Mutating an antibody Fv against a SecDF P1 head subdomain protein

A surface crowded with carboxylates poses a chemical problem: any charged group that a binder covers loses water and needs a new partner, while nearby alanines offer only shallow relief to grip. Such a surface, spread over strands, loops and a helix, was the site considered here on a SecDF P1 head subdomain domain-containing protein from Pelagibacterium. Nothing was measured; all structures and outcomes were computed by prediction.

Target sequence: MRKIVFSLVLGLWASMGFATASAAETLVLDIEEAAMAVDGQTGRPVLDIRLEAGSAKTFGDLTVRHLSEVLDVVLDGKILTSPRVQSPILEGSLRITGDFSEAEVEAMAERIASGATFEVRTGTP

Starting Fv: VH: EVQLQESGPGLVKPGGSLSLSCAASGFTFSDYRMSWVRQTPERGLEWVAYIKPDGKPRYAPSTVKGRFTVSRDNAKNTLYLQMNSLTSEDTAVYYCAAGKWSSSHGFKYWGQGTLVTVSS VL: DIQMTQSPASLSASVGDRVTITCRASENITNYLAWYQQKPGKSPKLLVYNAYKLQEGVPSRFSGSGSGTDFSLTISSLQPEDFATYYCQHNFGGTITFGSGTKLEIK

In silico complex, binder last:
Amino acid sequence: MRKIVFSLVLGLWASMGFATASAAETLVLDIEEAAMAVDGQTGRPVLDIRLEAGSAKTFGDLTVRHLSEVLDVVLDGKILTSPRVQSPILEGSLRITGDFSEAEVEAMAERIASGATFEVRTGTP
Amino acid sequence: EVQLQESGPGLVKPGGSLSLSCAASGFTFSDYRMSWVRQTPERGLEWVAYIKPDGKPRYAPSTVKGRFTVSRDNAKNTLYLQMNSLTSEDTAVYYCAAGKWSSSHGFKYWGQGTLVTVSS
Amino acid sequence: DIQMTQSPASLSASVGDRVTITCRASENITNYLAWYQQKPGKSPKLLVYNAYKLQEGVPSRFSGSGSGTDFSLTISSLQPEDFATYYCQHNFGGTITFGSGTKLEIK
């Protein structure tokens, strides 16, 4: 018999959530520092972020819970990048990469320093 | 024209307290990380504290952190340092310095420094 | 704590010489390093930030290089006004440490 909702979980088939405990999360991160840097291997501009200690802890725990999942990195409501969590990030440091100019990365870092909302979101396919 | 001007020199006895201020002009003060850096011939340049635009402070090693409080008034473009329980090791020239919010930019603007002497 | 080992402590050179000053961090600090010049009785002046970026208004004879742990400041043709003390500074991991300085003197 088809379970009332088990097949719904399928659905790449969308899961109906019956069998899952993992829920979408939004975590606002408190940033200790944001800086433009140049990646030594690629030569490209990157945004380096160091989290405040409390956020480093909660973010680390989030990356453990969402291992192998996509994590949206969001600044001022705009998604900057959506990496897959390949390993837990426990040290509280993030390097945001993408097809950004140096000027764009500097502007991102300046927005963060000026109090912009920086958050991560889980649960996106 | 950018200017950072520390308060005048101070003389204080060991165990005493002293407040420093730094008046800033010529740039958007609220966009800058403000810092205190001190210097002696023996120890060279030594970071004391900085305070981010949002008012969150950071302090050098615990021997400084417990005795010093950094603060800022963005409306008055002024940086402050409250120093308590002073010892002779706190004798130094104290500089006010400003850098962009990002640590990678260094301190672009410096005051001329003010001498703090802790002596009996 | 990240220590900064700056060398040499002092250096004698002649006008026109090429001079290199080094700074080594005890840990990888990527490119979060700055160089300052200080003349007697004056406040420090920022020369280089981000390990390699020349601050506006600094003569092009100054250049910074390095990343990770090993960094250099080079003056390609020393001028009379370059005799000063030079400091490196990291700002990695939420703390700031200056090197002990290199005094550059006229030979």

Residues are numbered sequentially along each chain, not by an antibody convention. Binder residues are marked heavy-chain or light-chain. Each mutant was made from, and compared with, the best design so far, called the template. The starting Fv served as the first template and could not be placed on the target with confidence.

The first mutation, light-chain T30P, put proline into CDR-L1, where the threonine had no assignable contacts. The mutant was predicted to perform worse than the template. Its position on the target was also uncertain, so no contact explained the decline.

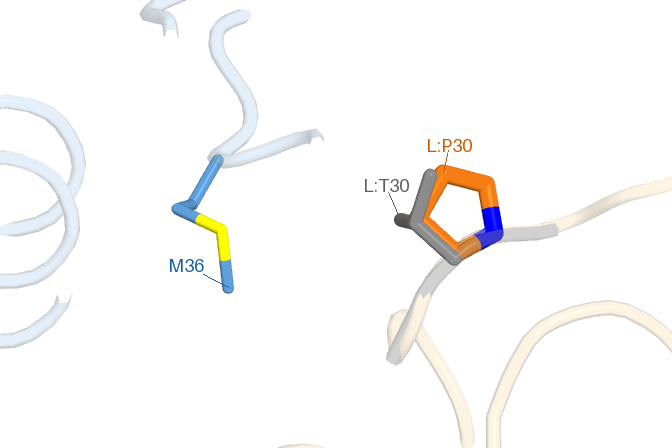
Light-chain T30P near target Met36, with the old binder laid onto the new pose and, as in all close-ups, the old side chain gray, the new one orange and target residues blue. Each close-up shows one of several predicted models, with close polar atoms joined by dashes; the text follows the consensus of the predictions, so the two can differ.

Light-chain Y52W enlarged an aromatic residue in CDR-L2 whose partners were likewise unknown. The model estimated that it diminished binding. Tryptophan offers more surface but lacks the tyrosine hydroxyl; without a reliable pose, neither difference could be blamed.

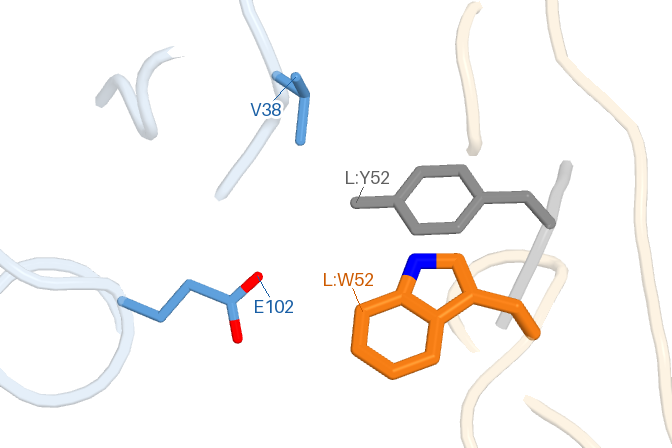
Light-chain Y52W with target Val38 and Glu102.

Heavy-chain S102Y exchanged a small CDR-H3 residue, as yet without defined contacts, for a large aromatic one. The modelled interface was poorer than that of the template. No dependable placement emerged, leaving the cause open.

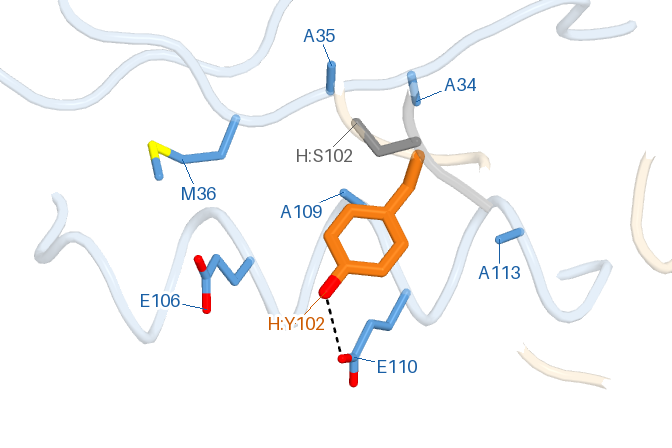
Heavy-chain S102Y with target Ala34 to Met36, Glu106, Ala109, Glu110 and Ala113.

Light-chain G93S added a side chain in CDR-L3, where the glycine had no established partner. The mutation was predicted to boost affinity. The Fv now took up a credible pose, with the serine grazing target Arg50. So faint a contact hardly explained the gain, and restriction of a flexible loop may have contributed. This mutant became the template.

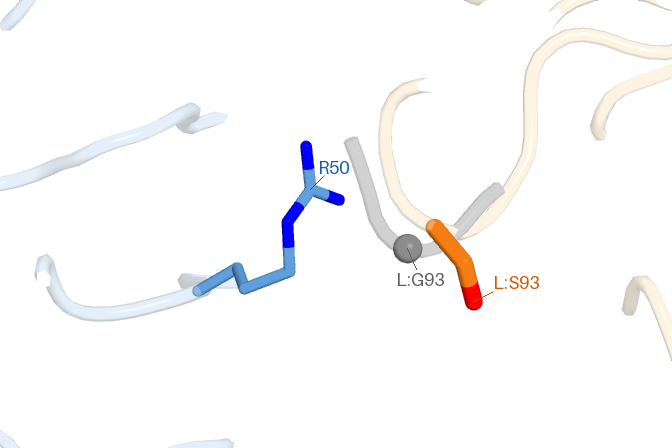
Light-chain G93S with target Arg50.

The next mutant combined heavy-chain R33D with light-chain Y52H and G94Q. Heavy-chain Arg33, in CDR-H1, had formed a salt bridge with target Glu33. Light-chain Tyr52 had rested on target Val38 and hydrogen-bonded to target Glu102, while light-chain Gly94 had brushed target Arg50. In the prediction, the mutant performed far worse than the template, and the pose became uncertain again. Facing a glutamate with aspartate plausibly turned attraction into repulsion, although the three mutations could not be judged separately.

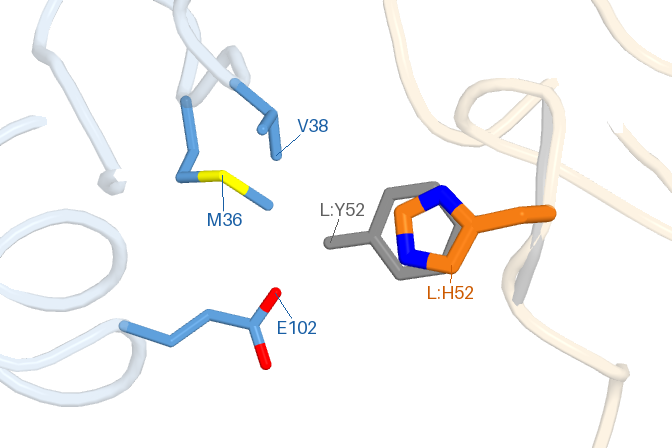
Light-chain Y52H with target Met36, Val38 and Glu102, the mutant laid onto the earlier pose.

Heavy-chain K56R altered a CDR-H2 lysine that formed a salt bridge with target Glu52. The model estimated that binding improved. The arginine kept that partner and also paired with target Asp30. The charge was unchanged, so the advantage probably lay in the longer reach and broad guanidinium group, which can span neighboring carboxylates. K56R was carried into the template.

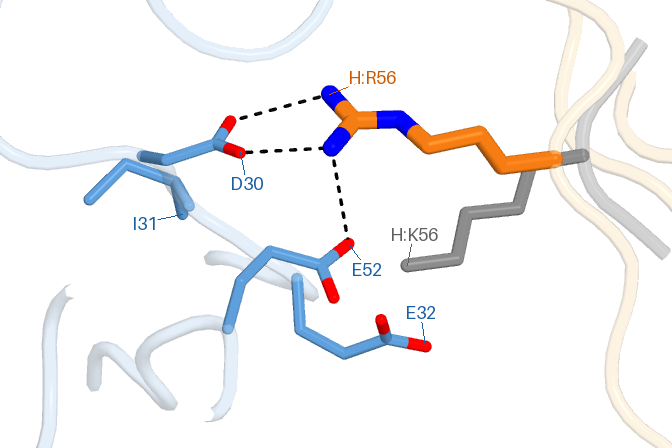
Heavy-chain K56R with target Asp30, Ile31, Glu32 and Glu52.

Heavy-chain H105Y replaced a CDR-H3 histidine that hydrogen-bonded to Glu106 on the target helix. The computed interface was far worse than that of the template, and the Fv no longer had a trustworthy position. Tyrosine can also donate a hydrogen bond, but its hydroxyl lies farther from the backbone and may have been badly placed for this glutamate.

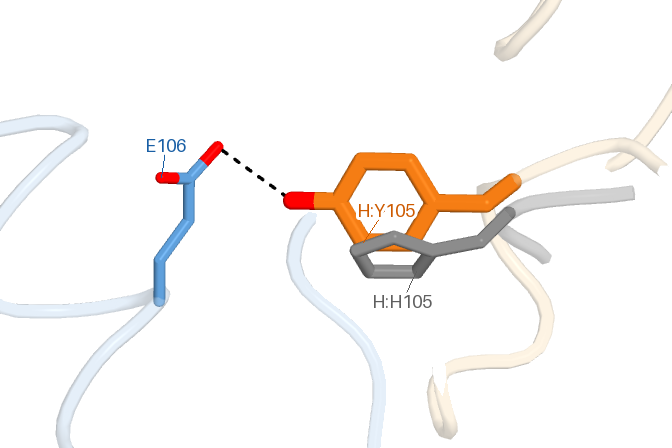
Heavy-chain H105Y with target Glu106.

Heavy-chain R33K, Y50F and S102P were introduced together. In the heavy chain, Arg33 had paired with target Glu33, Ser102 had hydrogen-bonded to the same glutamate, and Tyr50 had lightly touched target Glu32, Glu33 and Arg50. The combination was predicted to compromise affinity severely, and no firm pose remained. It shortened a cation and removed hydroxyl groups around one carboxylate, which may have left that charge poorly satisfied. The share of each mutation was unknown.

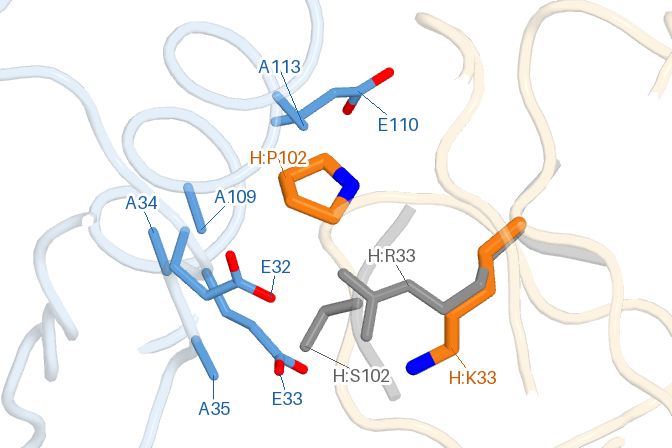
Heavy-chain S102P and R33K with target Glu32 to Ala35, Ala109, Glu110 and Ala113, the mutant laid onto the earlier pose.

Heavy-chain W101R changed a CDR-H3 tryptophan that lay against Ala109, Glu110 and Ala113 of the target helix. Against the target, the mutant was expected to perform far worse than the template. It could not be positioned reliably. A positive charge might seem suited to an acidic site, but in this loop it apparently did not make up for the flat ring covering the alanines.

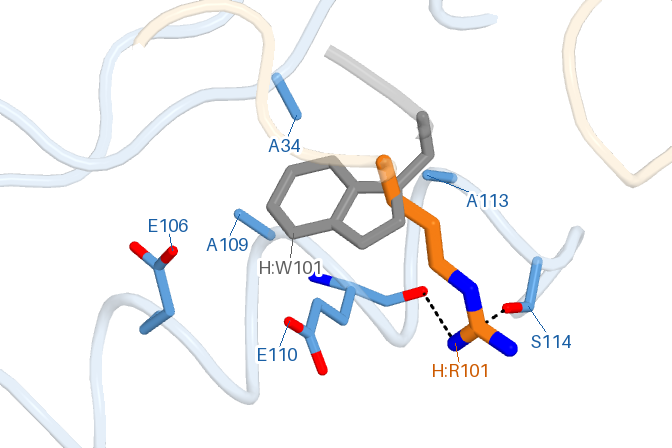
Heavy-chain W101R with target Ala34, Glu106, Ala109, Glu110, Ala113 and Ser114.

Light-chain S93F returned to the serine that only grazed target Arg50. The model estimated that it strengthened binding. The phenylalanine packed against that arginine, although light-chain Asn31 lost its packing on target Ala37. An aromatic ring can lie along the aliphatic stem of arginine or face its charged head, and such contact probably outweighed the loss. The template now carried light-chain Phe93 and heavy-chain Arg56.

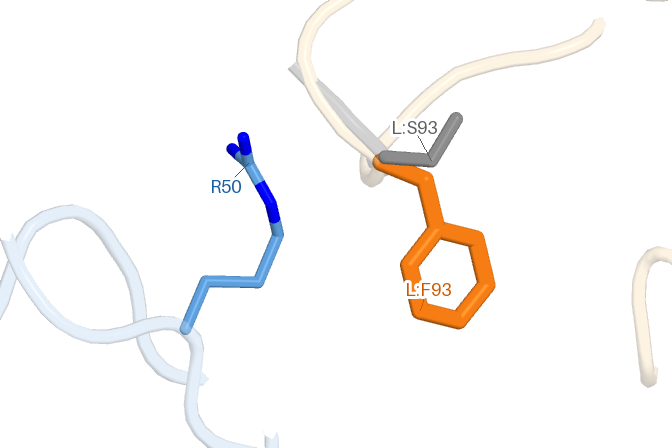
Light-chain S93F with target Arg50.

Heavy-chain S102V removed a hydroxyl from a residue that hydrogen-bonded to target Glu33 and to the backbone of target Ala34. The predicted interface fell far below that of the template. The valine made only glancing contact with target Glu33. With the rest of the loop unchanged, it seemed to give up the polar bonds without finding a surface to pack on.

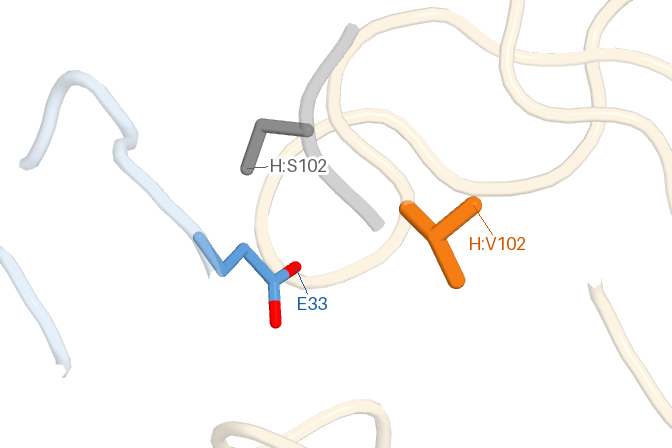
Heavy-chain S102V with target Glu33, the old binder laid onto the new pose.

Another mutant joined heavy-chain S104T to light-chain N31D and F92V. Heavy-chain Ser104 had been in slight contact with target Glu33 and Ala35, and light-chain Asn31 with target Ala37 and Val38. Light-chain Phe92 had packed broadly across target Glu33, Ala34, Ala35, Asp48 and Arg50. The mutations were predicted to weaken affinity greatly, and the pose lost its definition. Shrinking the phenylalanine was a likely cause, as was adding negative charge near an acidic surface, but neither was tested alone.

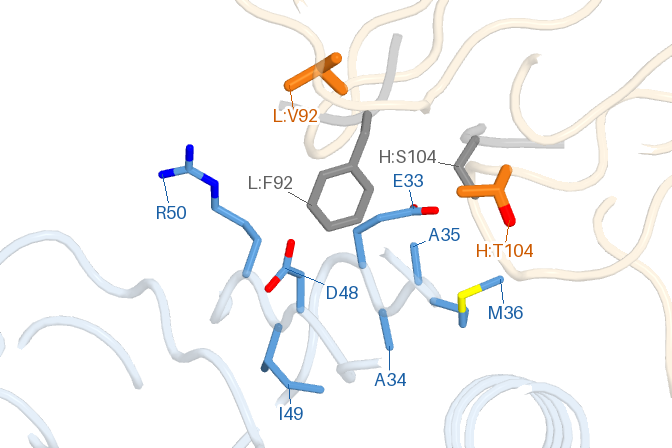
Light-chain F92V and heavy-chain S104T with target Glu33 to Met36 and Asp48 to Arg50.

Heavy-chain H105Y was then made on the current template, where the histidine still hydrogen-bonded to target Glu106. This mutant was computed to perform worse than the template. A pose survived this time, but the tyrosine scarcely reached the glutamate, and heavy-chain Arg56 stopped packing on target Glu52. Both backgrounds thus suggested that histidine fitted this position better.

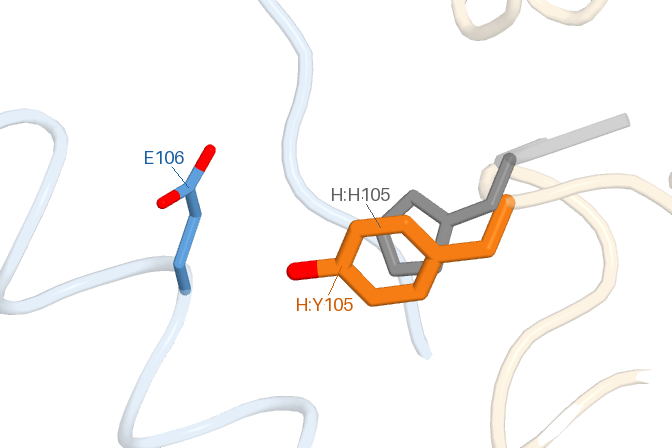
Heavy-chain H105Y with target Glu106.

Heavy-chain R56K, W101R and S104G were combined next. Of the original heavy-chain residues, Arg56 had bridged target Asp30 and Glu52, Trp101 had covered target Ala109, Glu110 and Ala113, and Ser104 had skimmed target Glu33 and Ala35. The model estimated that binding was diminished. Heavy-chain Arg101 formed a salt bridge with target Glu110, packed on target Ala113 and Ser114, and hydrogen-bonded to the latter. However, the lysine retained only a marginal contact with target Glu52, and the glycine made no steady contact.

Neighboring contacts also shifted. Heavy-chain Ser102 and Ser103 lost hydrogen bonds to target Glu33, gaining packing on target Ala109 and a backbone bond to target Ala34, respectively. Heavy-chain Tyr50 picked up target Glu33, while heavy-chain Lys52 lost its salt bridge to target Glu52. Arginine could evidently be accommodated on the helix, but the weakened CDR-H2 charge pairing may have cost more.

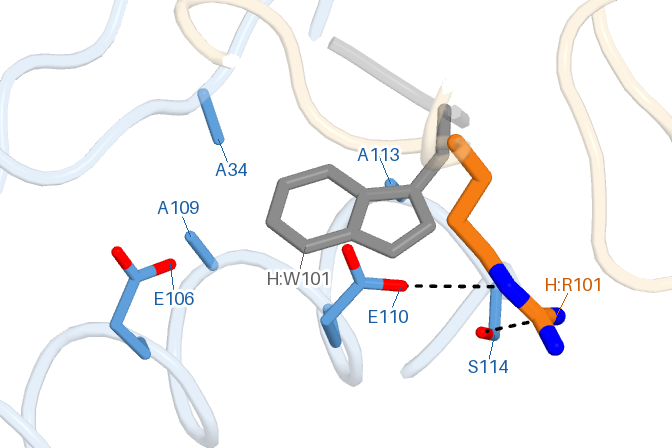
Heavy-chain W101R with target Ala34, Glu106, Ala109, Glu110, Ala113 and Ser114.

Light-chain F93D put a carboxylate in place of the ring that packed on target Arg50. The modelled interface was much poorer than that of the template, with no convincing pose. A salt bridge was conceivable, but this arginine sits among acidic residues. The aspartate probably met repulsion from them while also forfeiting the packing.

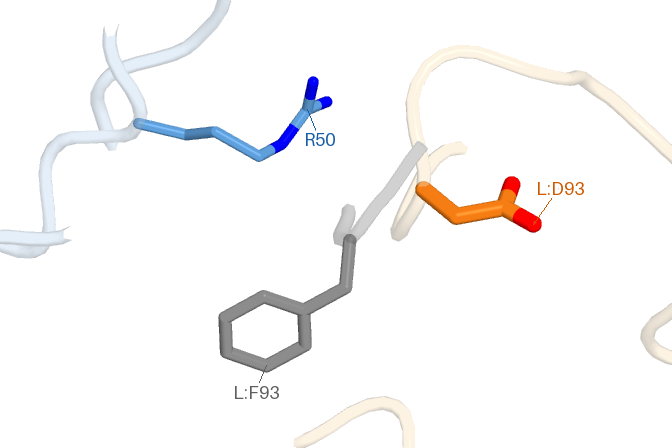
Light-chain F93D with target Arg50.

Heavy-chain W101R, S102V and S103A rewrote three consecutive CDR-H3 residues. The tryptophan had lain on target Ala109, Glu110 and Ala113. Both serines had hydrogen-bonded to target Glu33, and the first also to the backbone of target Ala34. Together, the mutations were predicted to boost affinity, and all three were kept. Heavy-chain Arg101 packed on target Ala113 and Ser114 and hydrogen-bonded to the Ala113 backbone. Heavy-chain Val102 settled against target Ala35, Ala109 and Glu110, while heavy-chain Ala103 only brushed target Glu33. Heavy-chain Tyr50 gained a hydrogen bond to that glutamate and light-chain Asn31 regained its packing on target Ala37, though heavy-chain Arg56 lost its packing on target Glu52.

W101R and S102V had each been strongly unfavorable alone, so the gain appeared to depend on context. Plausibly, valine took over surface vacated by tryptophan while tyrosine stood in for the serine hydroxyls. The contribution of S103A was never isolated.

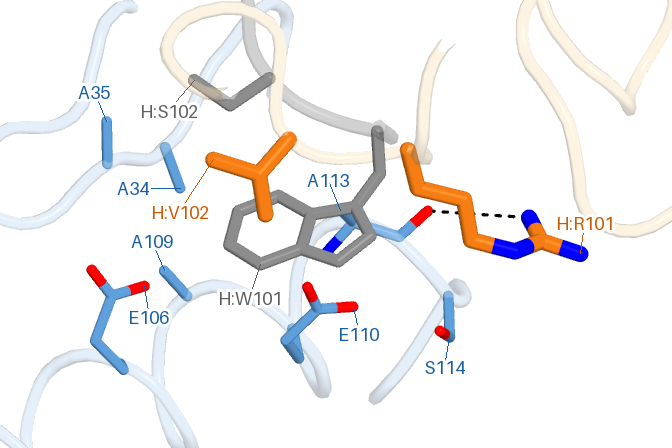
Heavy-chain S102V and W101R with target Ala34, Ala35, Glu106, Ala109, Glu110, Ala113 and Ser114.

This mutant was the best overall, with a confidently modelled interface and predicted binding far better than that of the starting Fv. It carried heavy-chain K56R, W101R, S102V and S103A, together with light-chain G93F, reached by way of serine.

Final Fv: VH: EVQLQESGPGLVKPGGSLSLSCAASGFTFSDYRMSWVRQTPERGLEWVAYIKPDGRPRYAPSTVKGRFTVSRDNAKNTLYLQMNSLTSEDTAVYYCAAGKRVASHGFKYWGQGTLVTVSS VL: DIQMTQSPASLSASVGDRVTITCRASENITNYLAWYQQKPGKSPKLLVYNAYKLQEGVPSRFSGSGSGTDFSLTISSLQPEDFATYYCQHNFFGTITFGSGTKLEIK

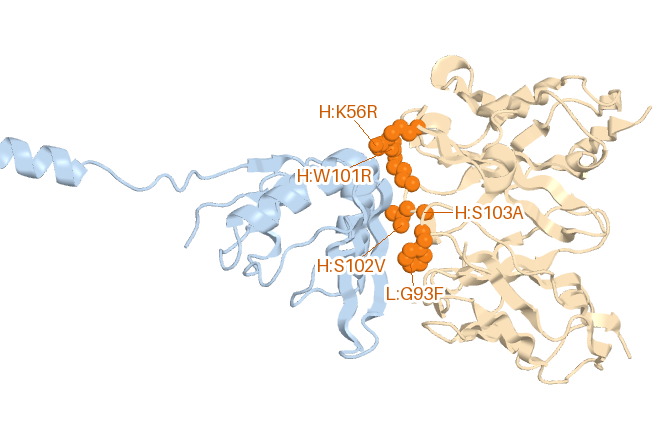
The whole final complex, with the target pale blue, the binder pale orange and side chains that differ from the start as orange spheres.

The predictions favored a binder that met the target's carboxylates with cations and well-placed hydrogen-bond donors. Heavy-chain Arg56 served target Asp30 and Glu52, heavy-chain Arg58 served Glu32, and heavy-chain Arg33 and Tyr50 served Glu33. On the target helix, Glu102 and Glu106 paired with light-chain Lys53, supported by light-chain Tyr52 and heavy-chain His105, respectively. Of these positions, heavy-chain 56 was shown by single mutations to prefer arginine to lysine, and heavy-chain 105 histidine to tyrosine; the other roles rested mainly on modelled contacts.

Between the charges, the predictions favored close packing. Light-chain Tyr32 and Phe92 supplied aromatic cover for the target strands around Ala35 and Asp48, and light-chain Phe93 suited target Arg50 better than serine or aspartate did. The target helix around Ala109 and Ala113 took either heavy-chain Trp101 beside serines or, better, heavy-chain Arg101, Val102 and Ala103 as a unit. The changes to avoid were new acidic side chains at the interface, smaller replacements for the light-chain aromatic residues, and isolated CDR-H3 substitutions that removed packing or hydrogen bonds with nothing to replace them.